Reading an antibody interface on an LprI-like bacterial domain

Tyr98 is the odd one out at this site. Nearly everything else the antibody touches lies on helices, but this tyrosine sits in a loop, offering an aromatic ring and a hydroxyl beside a surface crowded with charge. The target is a lysozyme inhibitor LprI-like N-terminal domain-containing protein from bacteria, and the binder is an antibody Fv.

Target sequence: MSSFRHVVIAGLMAAIVQPVLAADEGLSQTFATCMDQAGGVTPSMVECMNAETERQDVRLNKTYKDIMAGLSPERKKQLQEAQRLWLKYRKANCDFYYDPDGGTIARVSANDCFMSATAARAKELEAFKQQE

Starting design, heavy and light chains: VH: EVQLQESGPSLVKPSQTLSLTCSVTGDIFLFERWSWIRKFPGNKLEYMGYIDFDDETDYHPSLKSRISITRDTSKNQYYLQLNSVTTEDTATYYCASDNRGVWGAGTTVTVSS VL: DIVLTQSPATLSVTPGDSVSLSCRASQSVIMYLHWYQQKSHESPRLLIKYASIRESGIPSRFSGSGSGTDFTLSINSVETEDFGMYFCQQSRSDLLTFGGGTKLEIK

Here is the predicted structure of the unmutated complex.
């Protein structure tokens, strides 16, 4: 039973809560507080999402560094290639969410994409680290 | 925070190779693009190219035949080589961390006989 | 190449004035437009990233707006330390490009 990470509704609002397998990306309490204070105001929401993306980048970088330190040279190259492709994918995918005709909501959708994708990747690498 | 500092010669003769070093200190983010940018007399900026964390490079088309950007991760340094310089290569050269938007202080290079 | 055209080339103002600087892109850069300040003999300083997000430590009198091809940097109540060069930069493409700059100078 998977949920979409993005605002694609199928009227599946909500009752699915915490903790949901696909949805718990480990976003910070700082982000949650920031969004509450933003009160649905687009510029404030975008600032919250950008700040959280930066925190998630730090999380991702730390975990990637830790994994790389323990890998053989061949496995380092494999992870490096995967990460390069993921960075390109994130940009292309999240740029798609910025609909030029979508007004201010397009900016929110694109920033949410960057934030969620970064948190999900960090979680994915953390899970790999735990299994070793 | 990350800091960048350029080093190298301030005077280079025409037809020689310009070689510059960028030294990086502080909180180094691994998924970074390390670039060289130059500012000509008259304040025009030109993005020369980059090297990223997996050693991929790309260069400004006008420079591709004579530019090389390389790095030594053990020293946290990356390098610019620009071959066959002319007086038109006289500029202030900066290294930068593209994703962080952090630049070095710049080093002025004059190409003159 | 994505060409960025800044206007005006020079703004002469008195401290306390409010100003707007323009950057126009030859094709859409989405929100991948950033603003830098460069004072004489200093490294460029990032002010605004992704069109509208103020970098940490930048005073609130600086703000950015726009998307696509038309972008504005606004400075409410210019202070004496604000005089210098301002340039925009796009990062939609792998090879970055810069505007020609706007010089903000004291009247």
């Amino acid at each position: 039973m998977s949920s979409f990470r993005h605002v694609v509704i199928a009227g599946l609002m909500a009752a699915i809560v915490q903790p949901v397998l696909a949805a718990d990306e480990g976003l910070s309490q700082t982000f949650a507080t920031c969004m509450d204070q933003a009160g649905g105001v687009t510029p404030s929401m975008v600032e919250c999402m950008n700040a959280e993306t930066e925190r998630q980048d730090v999380r991702l970088n730390k975990t990637y560094k830790d994994i790389m330190a323990g890998l053989s040279p061949e496995r380092k190259k494999q992870l490096q290639e995967a990460q390069r492709l993921w960075l390109k994918y994130r940009k292309a995918n999240c740029d798609f969410y910025y609909d030029p005709d979508g007004g201010t909501i397009a900016r929110v959708s694109a920033n949410d994409c960057f934030m969620s994708a970064t948190a999900a990747r960090a979680k994915e690498l953390e899970a790999f680290k735990q299994q070793e | 925070e990350v800091q960048l500092q350029e080093s190298g010669p301030s005077l280079v003769k025409p037809s020689q190779t310009l070689s510059l070093t960028c030294s990086v200190t502080g909180d180094i983010f691994l998924f970074e693009r390390w670039s060289w940018i130059r500012k000509f007399p008259g304040n025009k900026l030109e993005y020369m190219g980059y090297i990223d964390f997996d050693d991929e490079t790309d260069y400004h088309p006008s420079l591709k035949s004579r530019i090389s950007i390389t790095r030594d991760t053990s020293k946290n340094q990356y390098y610019l080589q620009l071959n066959s310089v002319t007086t038109e290569d006289t500029a202030t050269y900066y290294c930068a961390s593209d994703n962080r938007g952090v630049w070095g202080a710049g080093t002025t290079v004059t190409v003159s006989s | 190449d994505i060409v960025l055209t800044q206007s005006p080339a020079t703004l002469s103002v008195t401290p306390g004035d409010s100003v707007s600087l323009s950057c126009r892109a030859s094709q859409s850069v989405i929100m991948y437009l950033h603003w830098y300040q460069q004072k004489s003999h200093e490294s460029p300083r990032l002010l605004i990233k992704y069109a509208s997000i103020r970098e940490s430590g930048i005073p609130s009198r600086f703000s950015g707006s726009g998307s696509g091809t038309d972008f504005t940097l606004s400075i409410n109540s210019v202070e004496t330390e604000d005089f210098g060069m301002y340039f925009c930069q796009q990062s939609r493409s792998d090879l970055l490009t810069f505007g020609g700059g706007t010089k903000l100078e004291i009247k």

Residues are numbered sequentially along each chain, not by an antibody scheme. In the starting design, the heavy chain lay over target helices around Asn61, Tyr64, Gln83 and Arg84, while the light chain covered Asp95, Tyr98, Arg107 and the patch around Val46, Asn50 and Glu54. Nothing here was tested at the bench: the structures are modelled, and so is every effect on binding. Each mutant was compared with the incumbent, the best design so far.

1. The first mutant carried serine in place of heavy Phe31 and serine in place of light Lys49. Phe31, in CDR-H1, packed against the target's Leu60, Asn61, Tyr64 and Gln83; Lys49, a framework residue, formed a salt bridge with Glu54. The pair was computed to be strongly unfavorable, and the incumbent stayed. Heavy Ser31 hydrogen-bonded to Asp57 and Asn61, while light Ser49 only grazed Asp95. The modelled pose also shifted, so contacts compare loosely, but losing a large aromatic and a positive charge probably hurt.

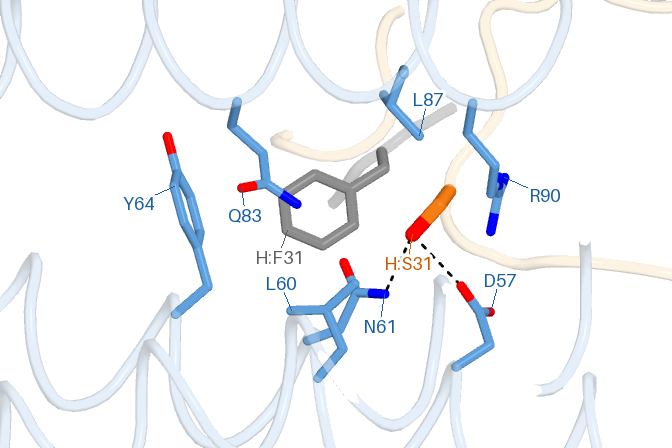
Serine in place of heavy Phe31, near target residues Asp57, Leu60, Asn61, Tyr64 and Gln83; old side chain gray, new one orange, target residues blue. Each close-up shows one of several predicted models, with close polar atoms joined by dashes; the discussion ignores those that don't recur across predictions.

2. Next came two neighbors in CDR-L1: tyrosine in place of light Met31, which had only brushed Phe114, and leucine in place of light Tyr32, which packed on Lys91 and Asp95 and hydrogen-bonded to Asp95. This mutant was computed to be unfavorable, so neither substitution was kept. Tyr31 did reach Tyr98 and Ala110 and hydrogen-bonded to Asp95, but Leu32 kept only faint contact with Lys91 and Asp95. A likely reason is that leucine cannot hydrogen-bond to the acid through its side chain.

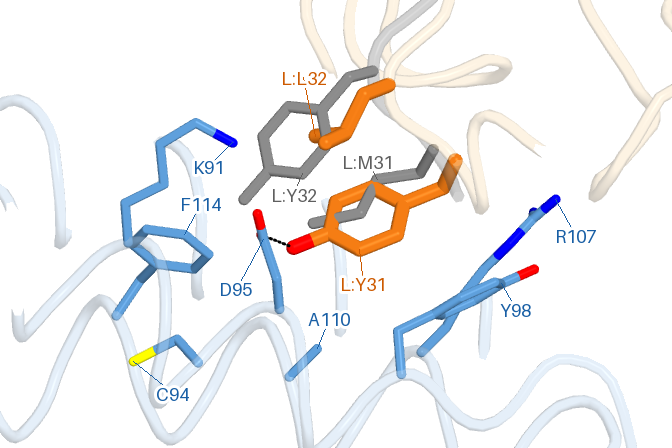
Tyrosine in place of light Met31 and leucine in place of light Tyr32, near target residues Lys91, Asp95, Tyr98 and Ala110.

3. Here leucine replaced heavy Asp54, a CDR-H2 residue in a salt bridge with Arg84, and serine again replaced light Lys49, the partner of Glu54. The combination was computed to be strongly unfavorable; the incumbent remained the starting design. Leu54 packed on Gln80 and Arg84, Ser49 had no steady contact, and heavy Phe53 lost its packing on Gln83 and Arg84. Two salt bridges vanished together, which plausibly explains much of the predicted penalty without dividing it between them.

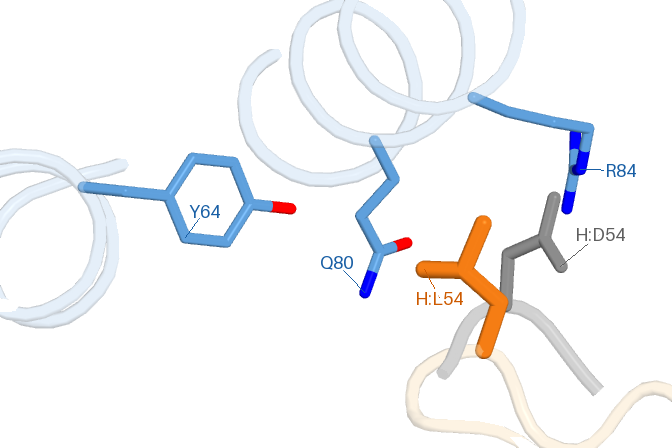
Leucine in place of heavy Asp54, near target residues Tyr64, Gln80 and Arg84.

4. This mutant put phenylalanine in place of light Met31, still barely touching Phe114, and threonine in place of light Ser52, a CDR-L2 residue hydrogen-bonded to Arg107. It was computed to be favorable and became the incumbent, carrying both substitutions forward. Phe31 packed on Tyr98, Arg107 and Ala110, while Thr52 kept the hydrogen bond to Arg107. The new aromatic contact is the clearest visible change and may account for the gain, though the two substitutions were not separated.

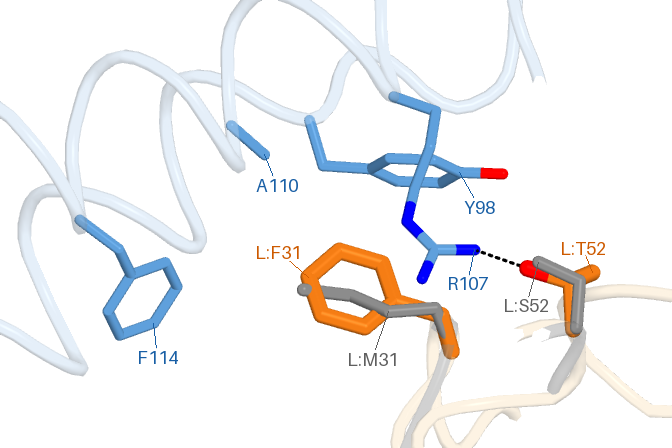
Phenylalanine in place of light Met31 and threonine in place of light Ser52, near target residues Tyr98, Arg107, Ala110 and Phe114.

5. Three substitutions arrived together: alanine in place of heavy Leu30, lysine in place of heavy Asn99, and leucine in place of light Ile30. Heavy Leu30 packed on Asn61, Tyr64 and Lys65, with a backbone hydrogen bond to Asn61; Asn99, in CDR-H3, had no steady contact; light Ile30 packed on Asp95 and Tyr98. The set was computed to be favorable, and all three joined the incumbent. Ala30 kept the backbone bond and the packing on Tyr64 and Lys65, and light Leu30 matched its predecessor. Lys99 formed a salt bridge with Asp57, despite lying near the like-charged Arg90. That added charge pair may have helped, but so may new contacts from heavy Phe53 to Gln80.

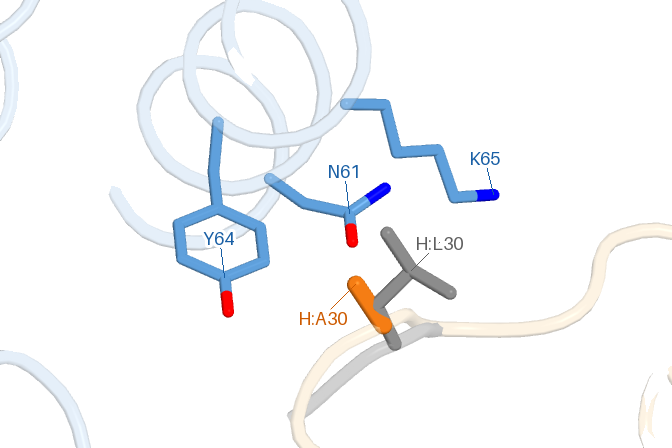
Alanine in place of heavy Leu30, near target residues Asn61, Tyr64 and Lys65.

6. Threonine then replaced heavy Lys99, the partner of Asp57, and lysine replaced light Phe31, which lay against Tyr98, Arg107 and Ala110. The mutant was computed to be unfavorable, leaving the incumbent unchanged. Thr99 made no steady contact. Light Lys31 packed on Tyr98 and Phe114 and hydrogen-bonded to Asn111, while the hydrogen bond from light Thr52 to Arg107 disappeared. Loss of the charge pair with Asp57 is one plausible cause; loss of the aromatic at light 31 is another.

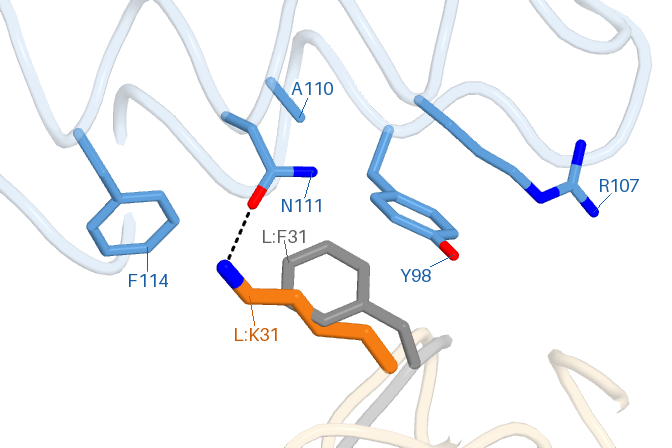
Lysine in place of light Phe31, near target residues Tyr98, Arg107, Ala110, Asn111 and Phe114.

7. Another triple mutant had threonine in place of heavy Ile28, leucine in place of heavy Phe29, and alanine in place of light Glu55. Ile28 made a backbone hydrogen bond to Lys65, Phe29 packed on Asp57 and Asn61, and Glu55 had no steady contact. Together they were computed to be neutral, and the incumbent was kept. Thr28 retained the backbone bond, Leu29 held Asn61 but not Asp57, and Ala55 touched nothing steadily. The bond at position 28 probably survived because it does not depend on the side chain.

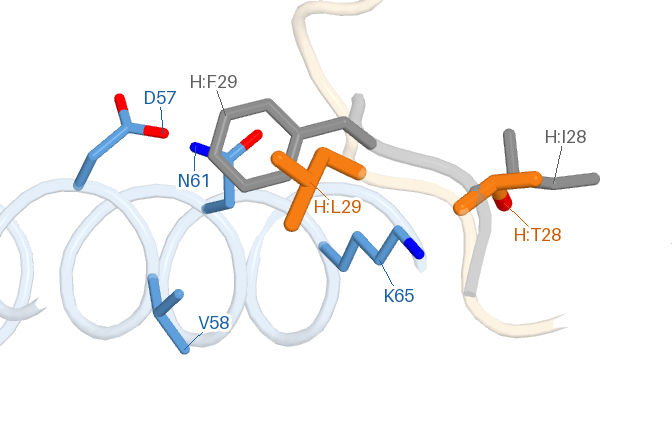
Threonine in place of heavy Ile28 and leucine in place of heavy Phe29, near target residues Asp57, Val58, Asn61 and Lys65.

8. Leucine replaced heavy Phe53, phenylalanine replaced light Leu30, and leucine replaced light Phe31. Heavy Phe53 packed on Gln80, Gln83, Arg84 and Leu87 and made a backbone hydrogen bond to Gln80; light Leu30 covered Asp95 and Tyr98; light Phe31 covered Tyr98, Arg107 and Ala110. The result was computed to be unfavorable, and none was carried forward. Heavy Leu53 reached only Gln83 and Arg84, the neighboring Asp54 lost its salt bridge with Arg84, and light Leu31 was left with faint contacts. Light Phe30 kept its predecessor's partners. Smaller, non-aromatic side chains at heavy 53 and light 31 probably covered less surface.

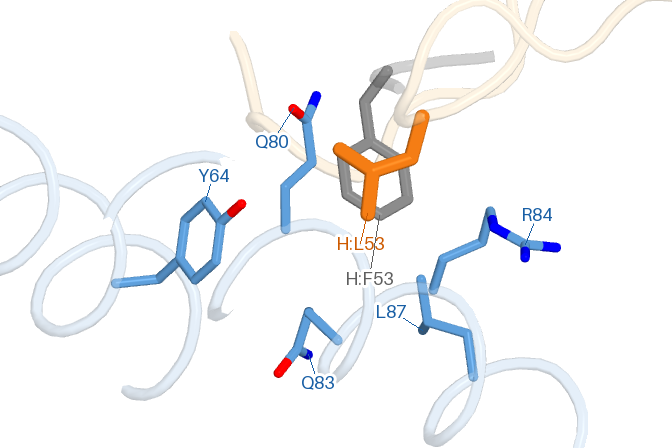
Leucine in place of heavy Phe53, near target residues Tyr64, Gln80, Gln83, Arg84 and Leu87.

9. In this mutant, leucine replaced heavy Phe29, which packed on Asp57 and Asn61; aspartate replaced light Phe31, on Tyr98, Arg107 and Ala110; and lysine replaced light Ile53, a CDR-L2 residue on Val46 and Asn50. The outcome was computed to be strongly unfavorable, so the incumbent stood. Leu29 kept Asn61, and Asp31 gained a salt bridge with Arg107 while still packing on Tyr98. Lys53, however, merely skimmed Asn50, Ala51 and Glu54. Trading a greasy side chain for a charged one beside Val46 may be part of the cost.

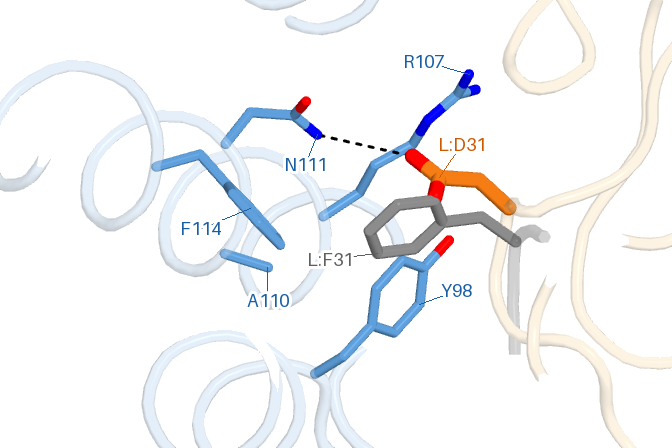
Aspartate in place of light Phe31, near target residues Tyr98, Arg107, Ala110, Asn111 and Phe114.

10. Serine took the place of light Phe31, with its packing on Tyr98, Arg107 and Ala110, and tryptophan took the place of light Tyr32, which packed on Lys91 and Asp95 and hydrogen-bonded to Asp95. This pair was computed to be unfavorable and was dropped. Trp32 preserved those contacts, including the hydrogen bond, and added Phe114. Ser31 barely met Tyr98 and Arg107, so the small side chain's lost coverage is a reasonable suspect.

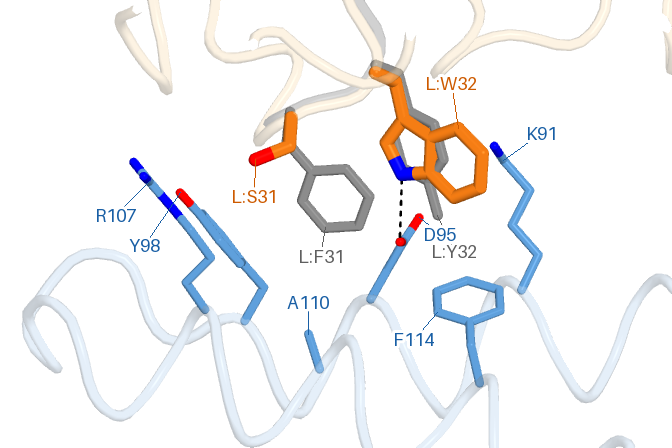
Serine in place of light Phe31 and tryptophan in place of light Tyr32, near target residues Lys91, Asp95, Tyr98, Arg107 and Phe114.

11. Phenylalanine replaced light Leu30, which packed on Asp95 and Tyr98, while threonine replaced light Phe31, again the residue over Tyr98, Arg107 and Ala110. Binding was computed to be unfavorable for this mutant, and the incumbent held. Phe30 kept the same two partners. Thr31 packed on Tyr98 and Arg107 and hydrogen-bonded to Tyr98, but Ala110 was lost, as was light Ser67's hydrogen bond to Tyr98. The new polar contact apparently did not make up for the missing aromatic bulk.

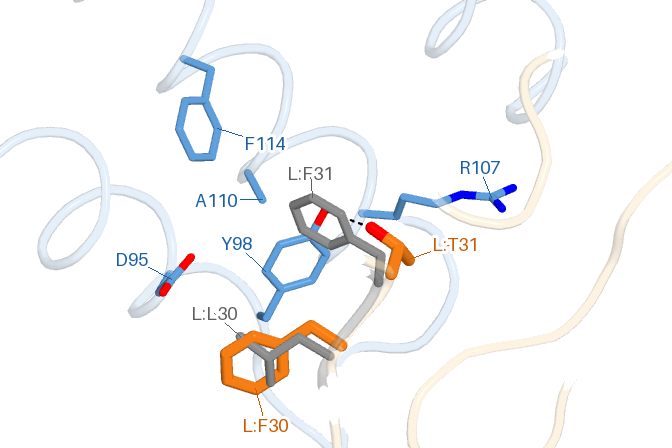
Phenylalanine in place of light Leu30 and threonine in place of light Phe31, near target residues Asp95, Tyr98, Arg107 and Ala110.

12. Methionine replaced heavy Phe31, which packed on Leu60, Asn61, Tyr64, Gln83 and Leu87, and phenylalanine replaced light Tyr32, the residue hydrogen-bonded to Asp95 and packed on it and Lys91. The two were computed to be strongly unfavorable, and neither was adopted. Met31 lost only Leu87 and gained a backbone hydrogen bond to Asn61. Phe32 packed on Asp95 and Phe114 but, lacking a hydroxyl, could not keep the hydrogen bond. These modest changes do not fully explain so large a predicted loss.

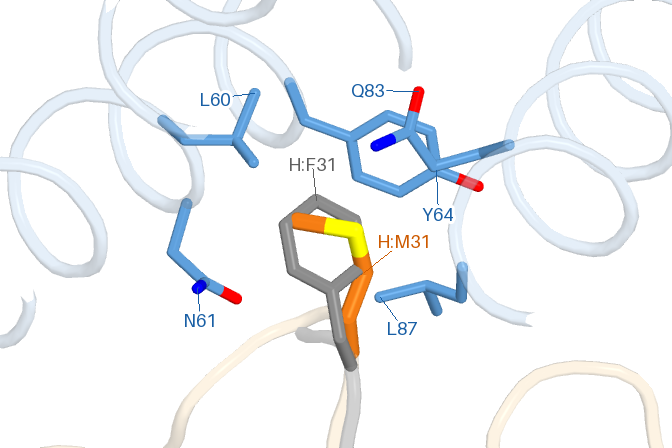
Methionine in place of heavy Phe31, near target residues Leu60, Asn61, Tyr64, Gln83 and Leu87.

13. Asparagine replaced light Ile53, which packed on Val46 and Asn50, and methionine replaced light Ser91, a CDR-L3 residue barely in contact with Lys91. The mutant was computed to be unfavorable, so the incumbent was retained. Asn53 hydrogen-bonded to Asn50 but no longer packed on Val46; Met91 touched Lys91 as weakly as before. Light Thr52 also lost its hydrogen bond to Arg107. A polar side chain is probably a poorer match for Val46 than isoleucine.

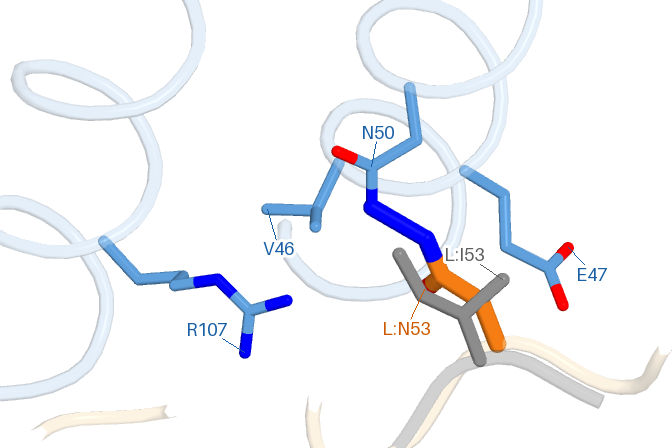
Asparagine in place of light Ile53, near target residues Val46, Glu47, Asn50 and Arg107.

14. Aspartate replaced both light Phe31, on Tyr98, Arg107 and Ala110, and light Tyr32, on Lys91 and Asp95 with its hydrogen bond to the latter. The double substitution was computed to be unfavorable, and the incumbent was unchanged. Asp31 formed a salt bridge with Arg107 and Asp32 one with Lys91, yet Asp32 also sat close to the target's Asp95. Repulsion between those like charges may have offset some of the gain.

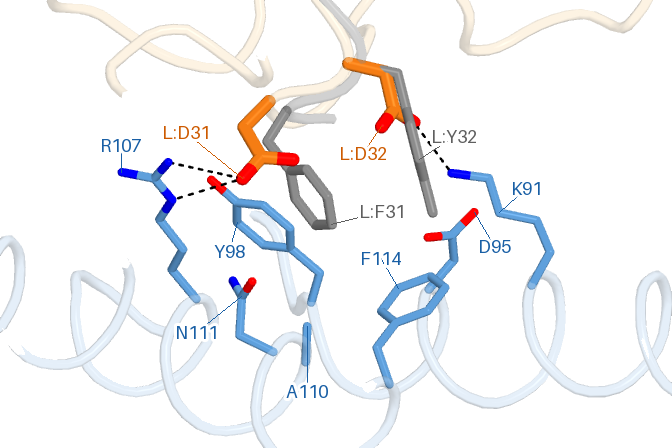
Aspartate in place of light Phe31 and light Tyr32, near target residues Lys91, Asp95, Tyr98, Arg107 and Ala110.

The overall best was therefore the fifth mutant, computed to be strongly favorable relative to the starting design. It carries heavy Ala30 and Lys99, and light Leu30, Phe31 and Thr52.

Final design, heavy and light chains: VH: EVQLQESGPSLVKPSQTLSLTCSVTGDIFAFERWSWIRKFPGNKLEYMGYIDFDDETDYHPSLKSRISITRDTSKNQYYLQLNSVTTEDTATYYCASDKRGVWGAGTTVTVSS VL: DIVLTQSPATLSVTPGDSVSLSCRASQSVLFYLHWYQQKSHESPRLLIKYATIRESGIPSRFSGSGSGTDFTLSINSVETEDFGMYFCQQSRSDLLTFGGGTKLEIK

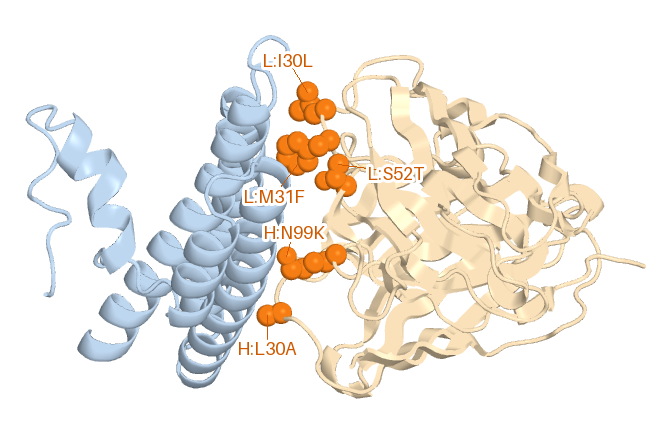
The whole final complex, with the target pale blue, the binder pale orange, and the side chains that differ from the start shown as orange spheres.

What does this target want from a binder? The predictions favor phenylalanine at light 31, against Tyr98, Arg107 and Ala110. Lysine, leucine, aspartate, serine and threonine there all appeared in unfavorable mutants, though never alone. Beside it, they favor tyrosine at light 32, which both packs on Asp95 and hydrogen-bonds to it; every replacement lost ground, again always in company.

On the heavy chain, the predictions favor phenylalanine at 31 and 53, over the helical surface that includes Tyr64, Gln83 and Leu87. Charges should be matched: heavy Asp54 with Arg84, heavy Lys99 with Asp57, and light Lys49 with Glu54. Light 53 appears to want a greasy side chain near Val46, while light 52 can hydrogen-bond to Arg107 as serine or threonine. Heavy 28 and 29 look more forgiving, since changes there were part of a neutral mutant.

The things to avoid are small or polar side chains where aromatics cover the surface, unpaired charge beside Val46, and acids close to Asp95. A new salt bridge is no guarantee either: aspartate at light 31 gained one with Arg107 in two mutants, and both were predicted to be worse. Since most substitutions were tested in groups, these are leanings to check, not rules.